# Mutating an antibody Fv against a bacterial small, acid-soluble spore protein (alpha/beta type)

Target: MIKKEKPEIKTMDDVRLLPREEQTKWEIANELGYFDKIVASGWKSLTSRENGRIGGVLSARAKKKESVNSTKNEPEHGK

Starting Fv, with heavy chain (HC) and light chain (LC) each numbered sequentially: VH: QVQLQESGAEVMKPGASVKISCKATGYTLTLRYMEWVKQRPGHGLEWIGEILIEIDEVYYNEKFKGKATFTADTSSNTAYMQLSSLTSEDSAVYYCARMYGGLDYWGQGTTLTVSS VL: DIELTQSPATLSVTPGDSVSLSCRASQSVGSALHWYQQKSHESPRLLIKYANTLESGIPSRFSGSGSGTDFTLSINSVETEDFGMYFCQQDFSDPITFGGGTKLEIK

Folding the sequences together gives this model.
Amino acid sequence: MIKKEKPEIKTMDDVRLLPREEQTKWEIANELGYFDKIVASGWKSLTSRENGRIGGVLSARAKKKESVNSTKNEPEHGK
Amino acid sequence: QVQLQESGAEVMKPGASVKISCKATGYTLTLRYMEWVKQRPGHGLEWIGEILIEIDEVYYNEKFKGKATFTADTSSNTAYMQLSSLTSEDSAVYYCARMYGGLDYWGQGTTLTVSS
Amino acid sequence: DIELTQSPATLSVTPGDSVSLSCRASQSVGSALHWYQQKSHESPRLLIKYANTLESGIPSRFSGSGSGTDFTLSINSVETEDFGMYFCQQDFSDPITFGGGTKLEIK
């Protein structure tokens, strides 16, 4: 069995070569302004606050995706 | 080109409430953290808290819990901060600022004067 | 809360001088330290992010250094447009805090 080698990430285009879960994390980090820091100094360079922001966005977008799926599958009725 | 436009100066009586607006142009407000900052002469800059509208997440500095309330209107790309139970200690300039690896864009500031 | 102490409080210089402004954190903030300029009657402007990264559009005479607890903003050959207040800010941990500022004024 051949181990998958992780691509070197220098641009957001390179992120497309990663597993989808990793892509989402990189996309959120980029939206928050951490991309260049991560490229230069690695994921370990992020503070607990910066990691918390990424995690918060991940968690909340997952909840929003669940809510949209529920709304799509159910007819609208009182709030 | 990113711009944050705040509402105009306010003169208020003690005990009142005020709502300061921050309209974003040049980017979608829901995709970034919006920070709120208080500036008084002699007290420097104080972080009030932040909001990320897309996911209804708000975080307040403990000093401002119960004082400040963040909301937003995504249809107008505008964030709001309400300050309640005003006292003279609330007299300050209030900024909204975008967090993007730092506070890279700031509103022009809203001056609040609370006097009897 | 992480306290940021800026020194000196006021720095009087002649245009053309090179200067350094100090920011010291009460505990380590890693590289999560940013620098802002605020001119009279204006909002702050981001100069340096993450201790040493120059923000786009900021003149190269500005530079930052340091990590952990001791940080320096340097201005090589001060220009007349550089006079004003300078603040450091950390976002390593809650709450975000700012330094008290250094006023850069004409001698």

All structures and mutation effects here came from computer predictions, and none was measured.

## Round 1: LC Y50L

The predicted call on LC Y50L was worse. In CDR-L2, the tyrosine had rested against target K37 and hydrogen-bonded to target E50. Leucine offered neither a ring nor a hydroxyl, which may be why the variant could not be placed reliably.

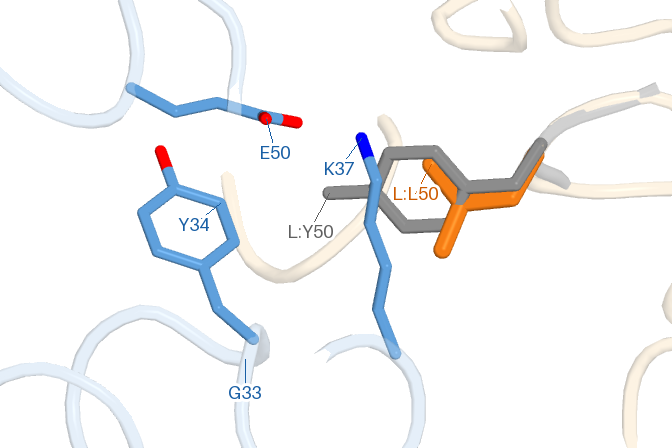
LC Y50L overlaid on the parent's pose near target G33, Y34, K37 and E50, with the old side chain gray, the new one orange and target residues blue. Only one of the repeated predictions is pictured each time, with dashes for its possible hydrogen bonds; some don't hold up in repeat predictions, and the text doesn't count them.

## Round 2: HC R32F + HC E54Q + LC F92Q

This variant was predicted to bind worse than the parent. HC R32 had hydrogen-bonded to the backbone of target E31, HC E54 had formed a salt bridge with target R61, and LC F92 had leaned on target T47. No dependable pose emerged, and the blame could not be divided among the three.

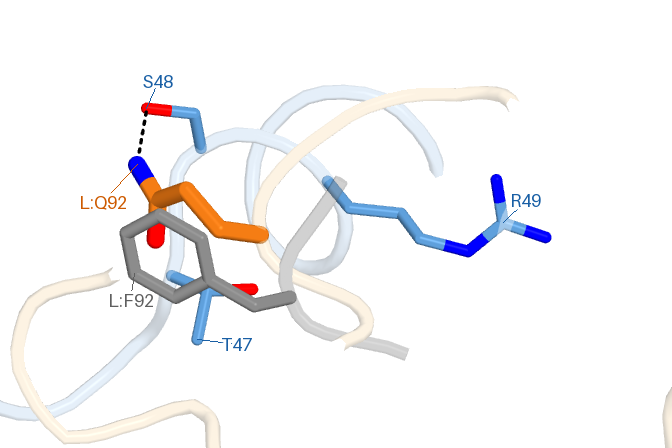
LC F92Q beside target T47, S48 and R49.

## Round 3: LC D94Y

Predicted affinity after LC D94Y turned out lower. The CDR-L3 aspartate had paired with target R49. A bulky, neutral tyrosine could not replace that salt bridge, a plausible reason why the binding mode became uncertain.

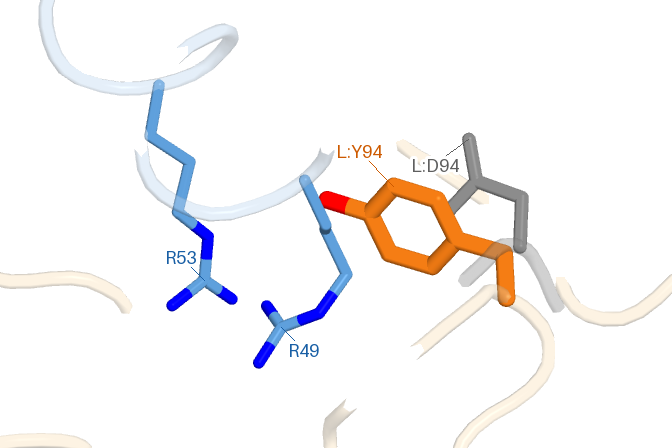
LC D94Y with target R49 and R53.

## Round 4: HC L31I

The model suggested that HC L31I left binding about the same. In CDR-H1, leucine had grazed target E31 and R61, and isoleucine grazed target L32 and R61. HC I55 lost its contact with target V57 at no evident cost, and the parent stayed.

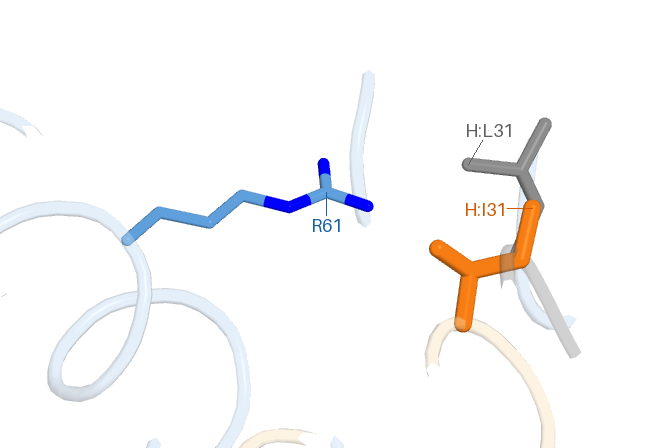
HC L31I near target R61.

## Round 5: HC E35P

In the computed complex, HC E35P bound about as favorably as the parent. Proline gave up a salt bridge to target R53, and hydrogen bonds from HC Y100 and LC Y50 also went. New contacts may have compensated: HC Y59 with target R53, HC M99 with target R49, and LC F92 with target T47. The mutation was not kept.

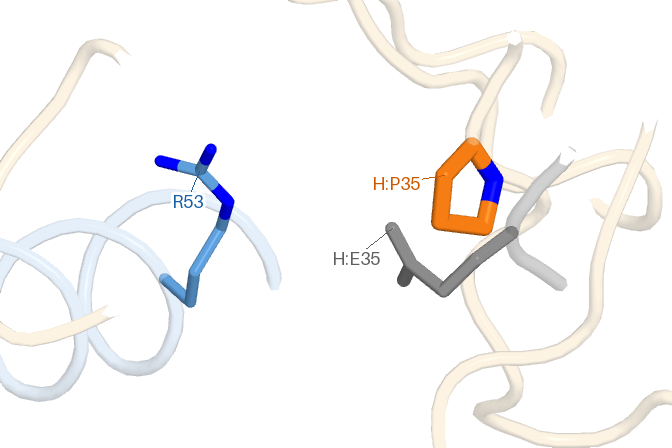
HC E35P next to target R53.

## Round 6: HC E57D + HC G101S + LC F92Y

The prediction for this trio was worse. HC E57 had brushed target G56, HC G101 had made a backbone hydrogen bond with target L32, and LC F92 had sat against target T47. The variant had no trustworthy pose, so the contacts could not identify a culprit.

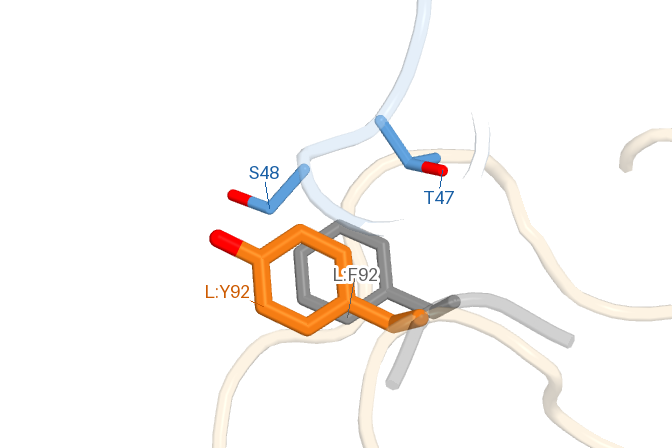
LC F92Y beside target T47 and S48.

## Round 7: HC Y33P

HC Y33P was judged a better binder in the model and became the parent. The CDR-H1 tyrosine had contacted target L32 and R53, whereas proline kept only L32, and the pose shifted. HC W47 and HC E50 now packed against target R49, and HC L52 against target L32.

The shift cost the salt bridge from HC E35 to target R53, the hydrogen bond from HC R32 to target E31, and the contact of HC I55 with target A60. Removing the large ring probably let the Fv settle into a better overall fit.

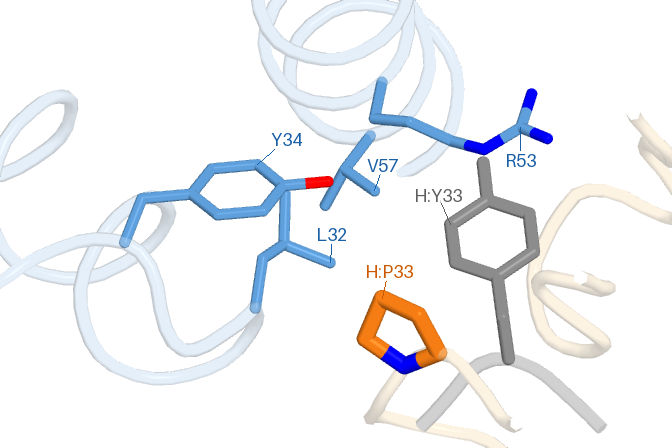
HC Y33P among target L32, Y34, R53 and V57.

## Round 8: HC E50Y + HC Y59F + LC Y50F

Computed affinity after these three mutations came out lower. Tyrosine at HC 50 still touched target R53 but lost the glutamate's salt bridges to R49 and R53. HC F59 let go of target R49, and LC F50 kept target K37 but not D36 or A40. HC P33, W47 and Y100 lost contacts too. The missing charge was a likely cause, though it was not isolated.

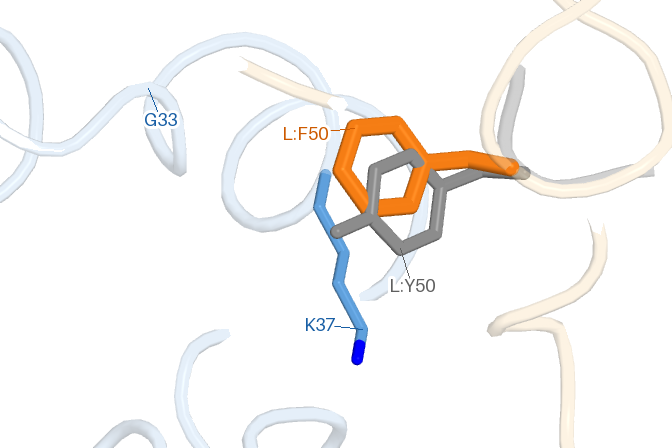
LC Y50F near target G33 and K37, with the parent overlaid on the variant's pose.

## Round 9: HC L31I

On the current parent, the model suggested that HC L31I loosened binding. Leucine had lightly touched target E31, L32 and R61. Isoleucine missed R61, while HC R32 regained its hydrogen bond to the target E31 backbone. These small changes did not explain the drop, but the contrast with round 4 suggested that the mutation's effect depended on the pose.

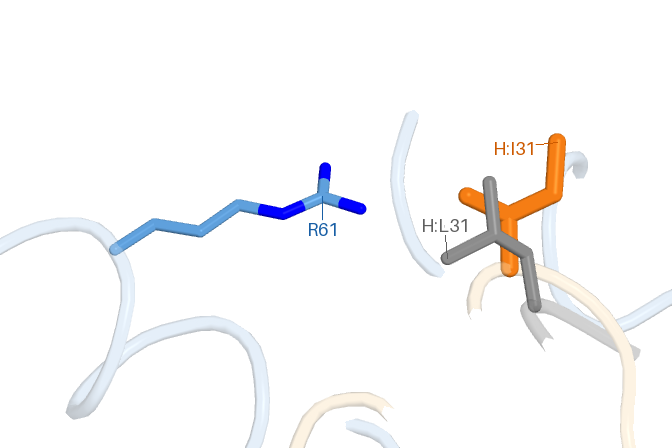
HC L31I and target R61.

## Round 10: LC A32L

In the predicted complex, LC A32L bound more favorably, and it was carried forward. The CDR-L1 alanine had made no consistent contact, but leucine reached target K37. A lysine's long hydrocarbon stem makes a good packing surface, so this probably added nonpolar contact.

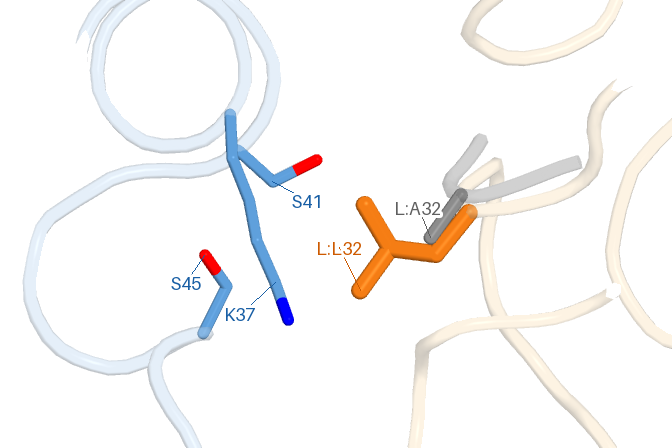
LC A32L with target K37, S41 and S45.

## Round 11: HC G101S

The computed call on HC G101S was no real difference, so glycine stayed. Serine preserved this CDR-H3 position's backbone hydrogen bond, by now with target G33, and added packing and a hydrogen bond to target D36. Elsewhere HC I55 picked up target R53, but HC Y100 stopped packing against target N30 and LC Y50 against target A40. The gains and losses apparently cancelled.

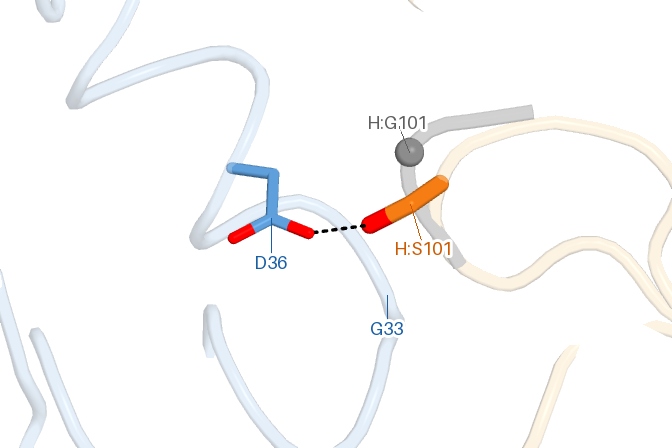
HC G101S beside target G33 and D36.

## Round 12: HC E50R

HC E50R was predicted to bind far worse than the parent. This CDR-H2 glutamate had bridged target R49 and R53. Arginine would put a long, positive side chain against two others, and repulsion or crowding likely explained why no convincing pose was found.

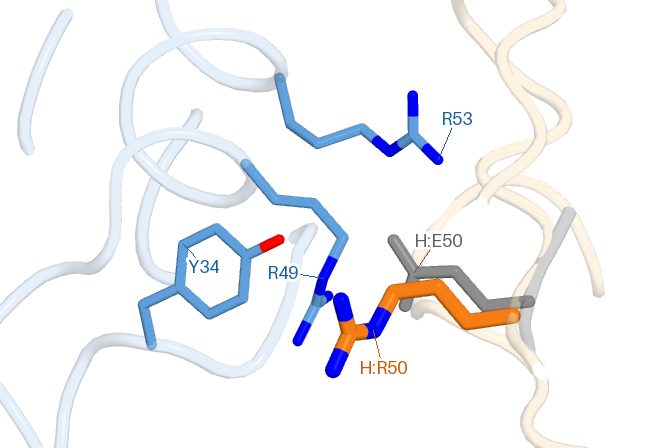
HC E50R overlaid on the parent's pose, with target Y34, R49 and R53.

## Round 13: LC F92L

Modeled affinity after LC F92L turned out lower. The CDR-L3 phenylalanine had only skimmed target T47, and leucine skimmed K37, S45 and T47. Such faint contacts did not account for the result.

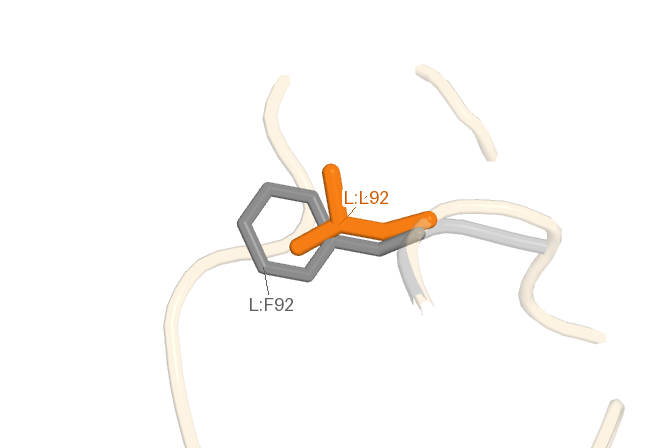
LC F92L, with no target residue close enough to draw.

## Round 14: HC I55Y

The model suggested that HC I55Y greatly loosened binding. In CDR-H2, isoleucine had lain against G56 and V57 on a target helix, where the glycine allows a close approach. Tyrosine may have been too large for that spot, and the variant had no reliable pose.

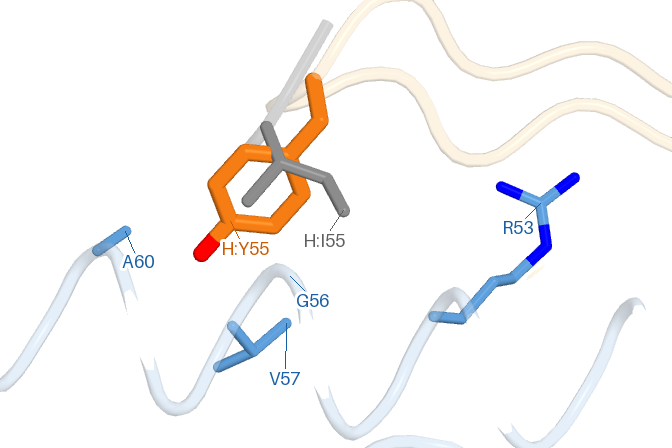
HC I55Y with target R53, G56, V57 and A60.

## Round 15: HC G101L

In the computed complex, HC G101L bound far less favorably. Glycine had hydrogen-bonded to target G33, backbone to backbone, and with leucine the pose became uncertain. Since serine had been tolerated in round 11, there was probably room for a small side chain but not a bulky, nonpolar one.

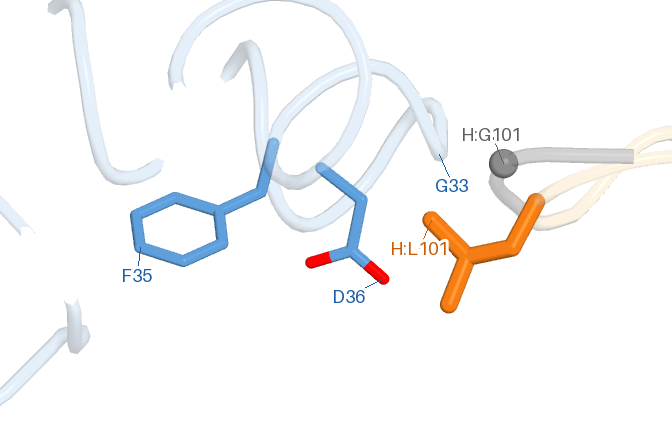
HC G101L near target G33, F35 and D36.

## Round 16: HC L31F

The predicted call on HC L31F was better, making it the parent. Phenylalanine grazed the same target residues as leucine had (E31, L32 and R61), so the contacts left the gain unexplained. The ring may have suited the loop or the interface edge better than leucine or isoleucine.

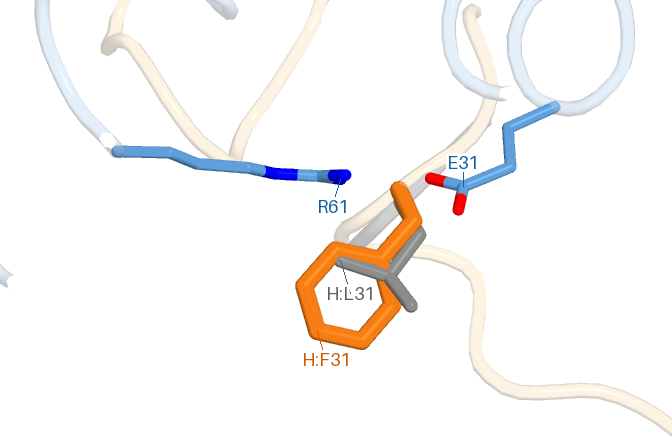
HC L31F with target E31 and R61.

## Round 17: HC E50D + HC E57D + LC K49Y

This variant was judged better in the model and was kept. HC D50 retained the glutamate's packing on target R49 and its salt bridges to R49 and R53. HC E57 had only brushed target R53, whereas D57 formed a salt bridge and a backbone hydrogen bond with it. In the framework, LC K49Y traded a salt bridge with target D36 for packing against it.

An additional acid on the target's arginine pair made chemical sense, but no mutation could be credited alone. HC E57D had also been part of round 6's weaker variant, with different companions and an earlier parent.

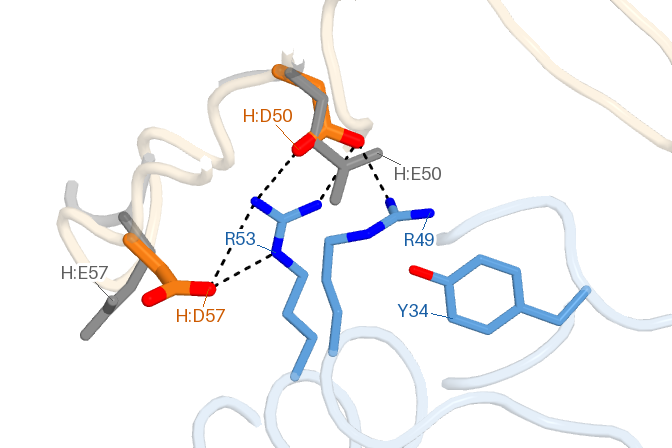
HC E50D + HC E57D with target Y34, R49 and R53.

## The final design

The best design carried HC L31F + HC Y33P + HC E50D + HC E57D + LC A32L + LC K49Y. It was predicted to bind far better than the starting Fv, with a confidently modeled interface.

Final sequence: VH: QVQLQESGAEVMKPGASVKISCKATGYTLTFRPMEWVKQRPGHGLEWIGDILIEIDDVYYNEKFKGKATFTADTSSNTAYMQLSSLTSEDSAVYYCARMYGGLDYWGQGTTLTVSS VL: DIELTQSPATLSVTPGDSVSLSCRASQSVGSLLHWYQQKSHESPRLLIYYANTLESGIPSRFSGSGSGTDFTLSINSVETEDFGMYFCQQDFSDPITFGGGTKLEIK

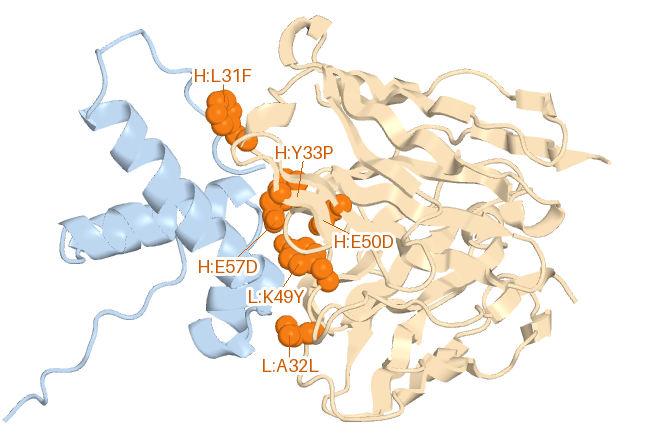
The whole final complex, with the target pale blue, the binder pale orange and side chains that differ from the start as orange spheres.

## What this target wants from a binder

The predictions favored acids facing the target's arginines: HC D50 on R49 and R53, HC D57 on R53, LC D94 on R49, and HC E54 on R61. HC W47, L52 and Y59 packed around the R49 and R53 pair.

They also favored nonpolar or aromatic side chains around target D36, K37 and A40, supplied by LC L32, Y49 and Y50. Compact residues suited the apparently tight spots: proline at HC 33 against target L32, isoleucine at HC 55 against target G56 and V57, and glycine or serine at HC 101 against target G33, with HC Y100 hydrogen-bonding to target N30 alongside. At the edges, phenylalanine was preferred at HC 31 and LC 92, for unclear reasons.

The changes to avoid most, by these predictions, were positive charge at HC 50 and extra bulk at HC 55 or HC 101. Replacing LC D94 with tyrosine or LC Y50 with leucine was also disfavored.